# Shaping a nanobody against bacterial dihydrofolate reductase

This site on bacterial dihydrofolate reductase mixes greasy side chains with exposed backbone, lysines and acidic loops. A binder must cover the nonpolar surface without stranding the polar groups around it.

Target sequence: MTQPRITLIAAVSENGVIGRDLDMPWKLSTDLKRFKALTMGKPMIMGRKTFESIGKPLPGRETIVLTRDGAFSAEGVHVAHTWEEAVAKGEELAGKAGADAVAVAGGAEIYALALPHVQTLFLTQVHTALEGDAVFPSFDRSQFREVKREDHPQGPDDEHPFTFIDLERRR

Starting nanobody: QVQLQESGGGLVQAGGSLRLSCAASGSISIFNILGWYRQAPGKQRELVAVIIGERIKYADSVKGRFTISRDNAKNTVYLQMDSLRPEDTAVYYCNARRPLDPDEDYWGQGTQVTVSS

Here is the predicted structure of the unmutated complex.
């Protein structure tokens, strides 16, 4: 089995607010379906707050919670205390599942740890400015090439228009 | 699976009040997001009020007039609507969902609210 890629999936407003945790003030059903499609069958790395907001592991995807809290445990998850530990567990689980990637699902602190290591960013640019506490970390976009862009007008189950933007790390 | 049924809609004069109820066929305590949406004829469905975990958010157009609440023991979500305006006329929908899981996203059939001037 070749080493799996590390991918990152995030929805980000025009003013940088991340939209997939407890502070999500919008509903983009089309984006949630894409999130499921991009993550199904793959191990997922997420922060403790992100996991607590969903309350249980997502079906069909192994969950790795990356936290510095040495006492944290939860039913049905793998706990890691460093980025390196989380990646090692993710690679192990991907090998067992036959998955080609390990997905990173936020929040902001986990995104910041992951960004130097990510090969593919699956971004959803939400075309509105929104209030929120969690902001996507700055990163050097010149290290990535835009490989796909897909504009979506506001659909019947989407509260805002948005664009899917796929970025691949340059070699 | 959870089924949601709204009730309490009807015709009311401007300035009046209505209380909407959304009864769930199962426990609502497992949903981190509970909300009310509305759709006026010819318009997109829009958020009215939402409970997200321990936080509550309201659309600007209803802030100060509407109050969302939940009763986990009765598996019911409420929307108290005061100082109603003709612009509040719409079908109101109850929604229950879990973050990041599109398969845990449930909607009611809707209840009509009509506010006459």
């Amino acid at each position: 089995m070749t080493q799996p890629r590390i991918t990152l999936i995030a929805a980000v407003s025009e003013n940088g607010v991340i939209g997939r945790d407890l502070d999500m003030p919008w509903k983009l059903s089309t984006d949630l379906k894409r999130f499921k499609a991009l993550t199904m069958g793959k191990p997922m790395i997420m922060g403790r707050k992100t996991f607590e907001s969903i309350g249980k592991p997502l079906p069909g995807r192994e969950t790795i919670v990356l936290t510095r809290d040495g006492a944290f445990s939860a039913e049905g998850v793998h706990v890691a205390h460093t980025w390196e530990e989380a990646v090692a567990k993710g690679e192990e689980l991907a090998g067992k599942a036959g998955a080609d990637a390990v997905a990173v699902a936020g929040g902001a602190e986990i995104y910041a740890l992951a960004l130097p290591h990510v090969q593919t960013l699956f971004l959803t640019q939400v075309h509105t400015a929104l209030e929120g506490d969690a902001v996507f970390p700055s990163f050097d976009r010149s290290q990535f090439r835009e490989v796909k862009r897909e504009d979506h007008p506001q659909g019947p189950d989407d509260e805002h228009p948005f664009t899917f933007i796929d970025l691949e790390r340059r070699r | 699976q959870v089924q949601l049924q709204e009730s309490g809609g009807g015709l009311v004069q401007a300035g009046g009040s209505l209380r909407l109820s959304c009864a769930a066929s199962g426990s609502i305590s497992i949903f981190n997001i509970l909300g009310w949406y509305r759709q006026a004829p010819g318009k997109q469905r829009e958020l009215v009020a939402v409970i997200i975990g321990e936080r509550i958010k309201y659309a600007d157009s209803v802030k100060g007039r509407f109050t969302i609440s939940r009763d986990n023991a009765k598996n019911t979500v409420y929307l108290q609507m005061d100082s109603l305006r003709p612009e509040d006329t719409a079908v109101y929908y109850c929604n229950a969902r879990r973050p990041l899981d599109p398969d845990e996203d449930y909607w009611g059939q809707g209840t009509q609210v009509t506010v006459s001037s």

All structures and outcomes here are computed, not measured, with each sequence change judged by its predicted interface. Numbering runs sequentially along each chain, without an antibody scheme. Substitutions are always in the nanobody, and each design is made from and compared with the template, the best design so far.

## 1. I52P and G53D

With I52P and G53D in CDR2, the modelled interface is about as good as before. Pro52 gives up isoleucine's contact with target Leu22, while Asp53 only grazes target Glu52 and Ser53. Nanobody Val50 gains packing against target Pro25, but Glu54 of the nanobody nears the like-charged target Asp23. Gains and losses may cancel, and the template stays.

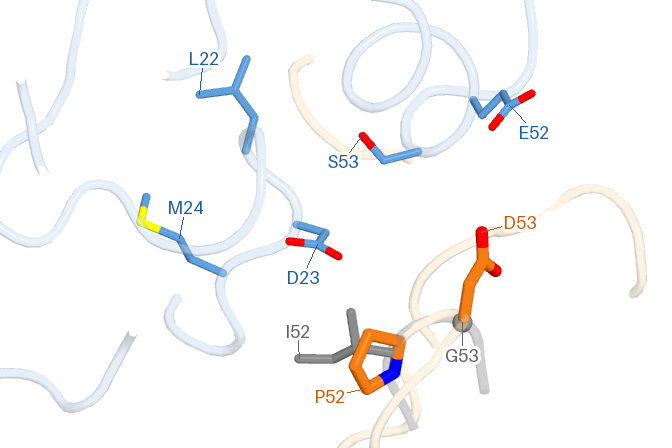
I52P and G53D with target Leu22, Glu52 and Ser53, showing old side chains in gray, new ones in orange and target residues in blue. Dashes in these pictures mark polar contacts in a single prediction; the text follows the consensus of the predictions, so the two can differ.

## 2. F31Y and K57R

Pairing F31Y in CDR1 with K57R in CDR2 is predicted to stabilize the complex. Neither ring at position 31 makes steady target contact. Arg57 keeps lysine's packing on target Pro25, adding a hydrogen bond to its backbone and a salt bridge with target Glu159. Arginine's broad guanidinium group can serve several partners, making it the likelier contributor, though it is not tested alone. Both substitutions enter the template.

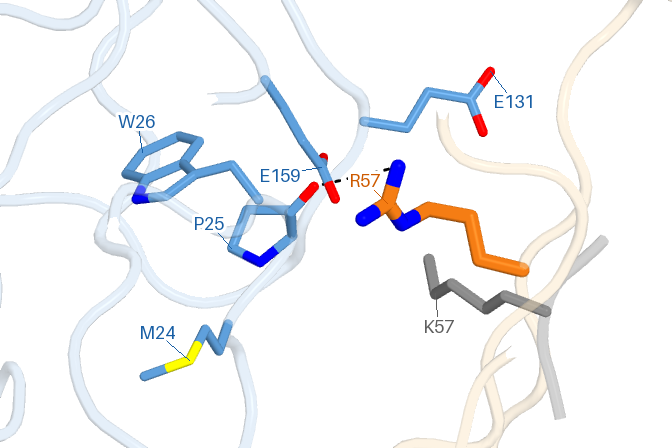
K57R with target Pro25, Trp26 and Glu159.

## 3. L100V and E104W

The CDR3 pair L100V and E104W badly underperforms in silico, yielding no reliable binding geometry. In the template, Leu100 rests against target Arg20, Phe35 and Ile54, and Glu104 pairs with target Lys56. Valine may be too short for that patch, and tryptophan cannot supply the charge. Neither is kept.

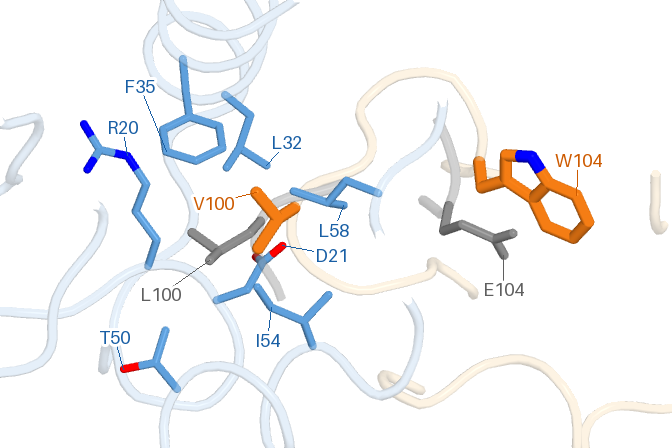
L100V and E104W with target Arg20, Phe35 and Ile54.

## 4. P99S and P102D

With P99S and P102D, the modelled interface deteriorates sharply, and the nanobody's placement becomes uncertain. The template's Pro99 touches target Ser53, while Pro102 lies against target Leu32, Lys33 and Lys36. Losing both prolines may loosen CDR3, and aspartate suits leucine and the lysines' hydrocarbon stems poorly. The template stands.

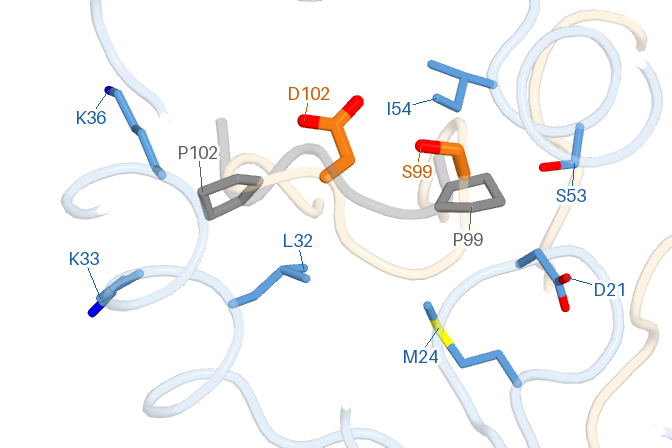
P99S and P102D laid onto the template's pose, with target Leu32, Lys33, Lys36 and Ser53.

## 5. P99M and D101E

P99M with D101E is predicted to destabilize the complex greatly. Met99 reaches beyond target Ser53 to Asp21, Leu22 and Ile54. Glu101 retains contact with target Leu58, adding Pro59 and a salt bridge to Arg61. However, the nanobody shifts, and its framework Tyr37 and Arg45 lose their links to target Glu159 and Asp157. Local gains seem to cost the wider fit, so both are dropped.

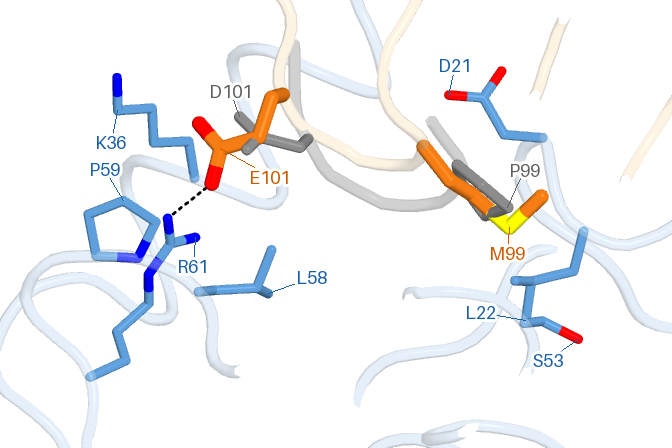
P99M and D101E with target Leu22, Ser53, Leu58 and Arg61.

## 6. E54G and P102I

The design carrying E54G and P102I outperforms the template in silico. Ile102 preserves proline's contacts with target Leu32, Lys33 and Lys36 and extends to Ser29, plausibly covering this helix more fully. Gly54 brushes target Asp23, replacing a glutamate with no steady partner. Nanobody Asp101 gains a salt bridge to target Lys56, although Asn32 of the nanobody loses its hydrogen bond to the target's Ser53 backbone. Credit cannot be divided, and both are carried forward.

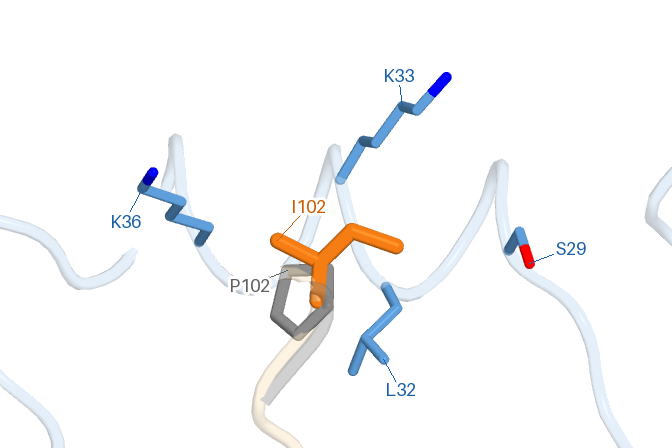
P102I with target Ser29, Leu32, Lys33 and Lys36.

## 7. I102L and D105E

After I102L and D105E, the modelled interface deteriorates severely. Leu102 misses target Ser29, and nanobody Leu100 loses contact with target Met24, while Glu105 maintains aspartate's salt bridge to target Lys27. Branching and length may matter, but these modest changes hardly explain so large a fall. The template is retained.

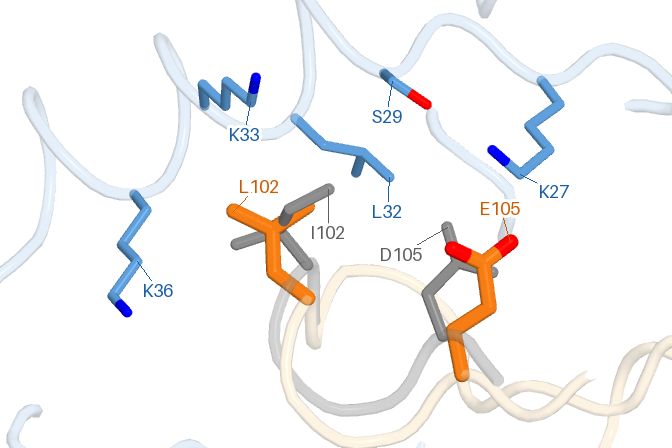
I102L and D105E with target Lys27, Ser29 and Leu32.

## 8. G54N and I102H

G54N with I102H underperforms by a wide margin in silico, leaving no dependable pose. Histidine puts a polar ring where isoleucine meets target Leu32 and its neighbours. Asparagine adds bulk where glycine skims target Asp23, though the larger glutamate was accommodated earlier. Both are discarded.

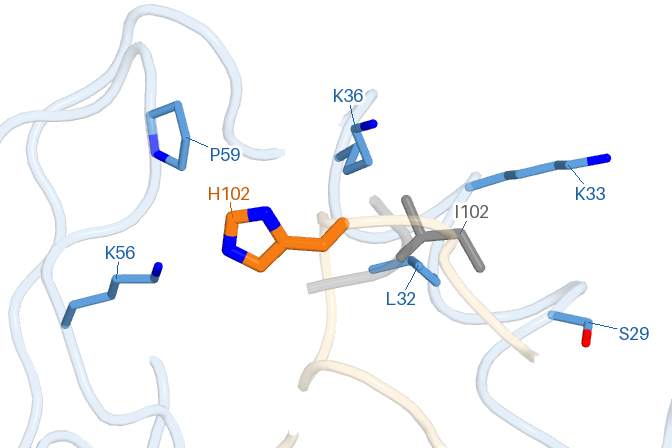
I102H with target Ser29, Leu32, Lys33 and Lys36.

## 9. I52Y and R98P

A large destabilization is predicted for I52Y with R98P, and no convincing pose emerges. The template's Arg98 hydrogen-bonds to the backbone of target Ile54 and lies along target Lys56 despite their like charges. Proline cannot donate that bond, and tyrosine may crowd target Asp23, which Ile52 now touches. Neither advances.

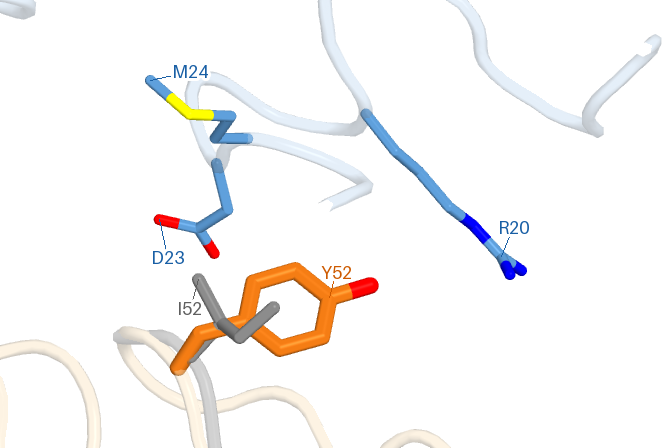
I52Y laid onto the template's pose, with target Arg20, Asp23 and Met24.

## 10. R98K and I102L

Combining R98K and I102L makes the modelled interface deteriorate steeply, with the docking unresolved. Lysine keeps the charge but may not reproduce arginine's hydrogen bond to the target's Ile54 backbone. Leu102 also appears in design 7, so it could account for the loss itself. The template holds.

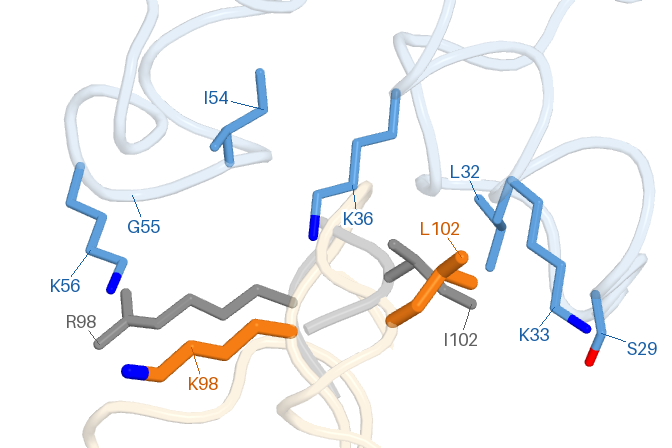
R98K and I102L with target Leu32, Ile54 and Lys56.

## 11. R98W and P99D

R98W and P99D together fare far worse in silico, giving no trustworthy arrangement. Tryptophan removes the like charge near target Lys56, but probably also the backbone hydrogen bond. Aspartate brings charge to where Pro99 packs against target Ser53 and Ile54. Both are set aside.

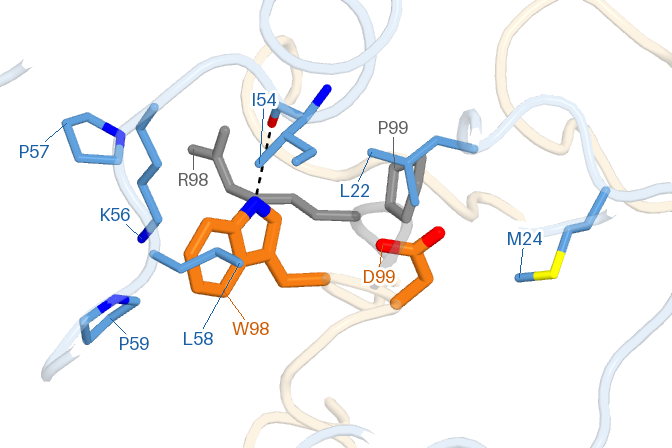
R98W and P99D with target Met24, Ile54 and Lys56.

## 12. R55Y and R97Y

R55Y in CDR2 plus R97Y in CDR3 is predicted to destabilize the complex heavily, with no well-defined pose. In the template, Arg55 forms a salt bridge with target Asp21, despite nearby Arg20, and Arg97 lies against target Lys27. Tyrosines lack both the charge and the flexibility that these contacts may need. The arginines stay.

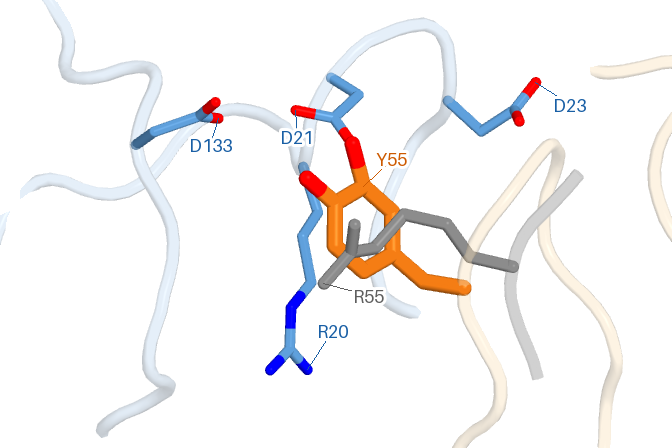
R55Y with target Arg20, Asp21 and Asp133.

## 13. D101I and D105N

With D101I and D105N, the design underperforms drastically in silico and cannot be placed reliably. The template's aspartates pair with target Lys56 and Lys27, respectively. Isoleucine might still touch target Leu58, but neither replacement can form a salt bridge, a likely reason for the decline. Neither is adopted.

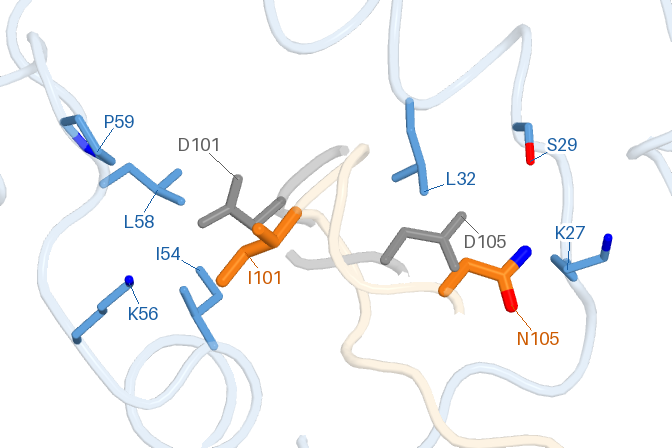
D101I and D105N with target Lys27, Lys56 and Leu58.

## 14. I33F and R57N

The modelled interface deteriorates greatly with I33F in CDR1 and R57N. Phe33 reaches target Pro25, whereas isoleucine had no steady contact. The short, neutral Asn57 loses arginine's bonds to target Pro25 and Glu159. Nanobody Tyr37, Pro99 and Leu100 also let go of target Glu159, Ser53 and Met24, respectively. The new packing apparently cannot compensate, so the template remains.

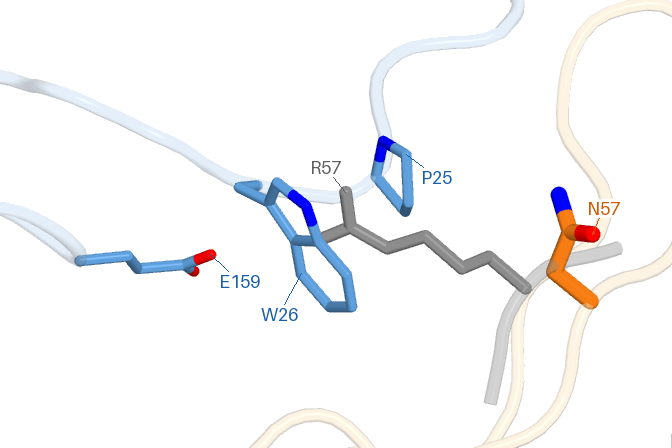
R57N with target Pro25, Trp26 and Glu159.

## 15. N32Y and I52M

N32Y in CDR1 with I52M is predicted to stabilize the complex. Tyr32 has no steady partner, surrendering asparagine's contacts with target Asp23 and Ser53, while flexible Met52 trades target Asp23 for Ser53. Nanobody Tyr31 now settles against target Glu52, Ile54 and Gly55. This indirect gain may outweigh the contacts lost by nanobody Leu100 and Glu104, with target Met24 and Lys56. Both substitutions are kept.

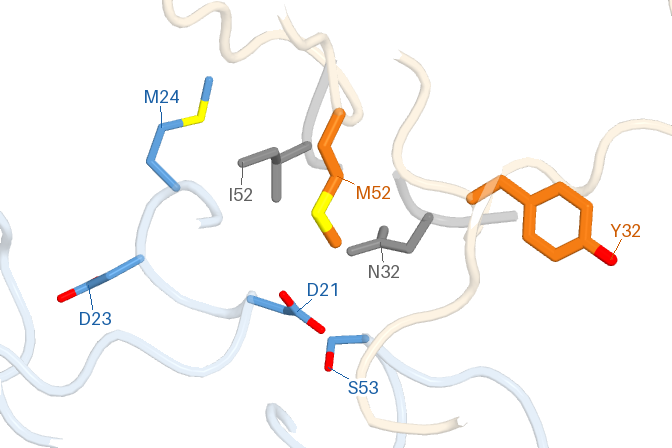
I52M and N32Y with target Asp21, Asp23 and Ser53.

## What this target asks of a binder

The best design carries F31Y, N32Y, I52M, E54G, K57R and P102I. It far outperforms the starting nanobody in silico, with a confidently modelled interface.

Final sequence: QVQLQESGGGLVQAGGSLRLSCAASGSISIYYILGWYRQAPGKQRELVAVIMGGRIRYADSVKGRFTISRDNAKNTVYLQMDSLRPEDTAVYYCNARRPLDIDEDYWGQGTQVTVSS

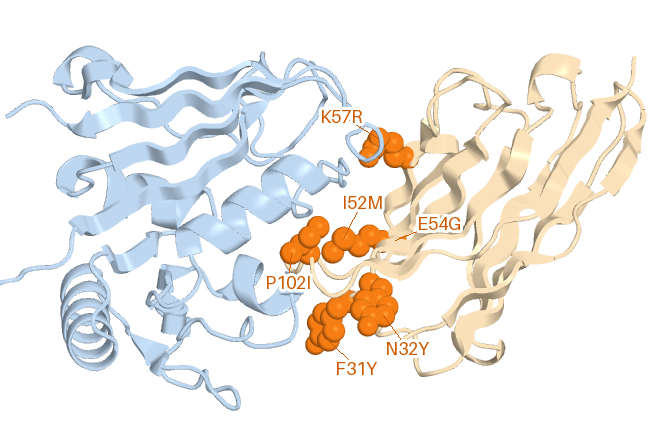
The final complex, with the target pale blue, the nanobody pale orange and side chains that differ from the start as orange spheres.

The predictions favor a nonpolar CDR3 centre, with Pro99 on target Ser53, Leu100 against target Phe35 and Ile54, and Ile102 along the target helix bearing Leu32. Around it, they favor acids facing lysines: nanobody Asp101 and Glu104 at target Lys56, Asp103 at Lys36, and Asp105 at Lys27.

The favored nanobody also uses arginines, with Arg98 bonding to the target's Ile54 backbone, Arg57 bridging target Pro25 and Glu159, and Arg55 pairing with target Asp133. Framework Tyr37 and Arg45 hold target Glu159 and Asp157, while nanobody Tyr31 and Met52 add packing around target Ser53.

Because substitutions come in pairs, individual preferences remain inferences. Still, the predictions argue against neutralizing these charges, replacing Pro99 or Arg98, putting polar groups at position 102, or assuming that a near match, such as leucine for isoleucine, will fit.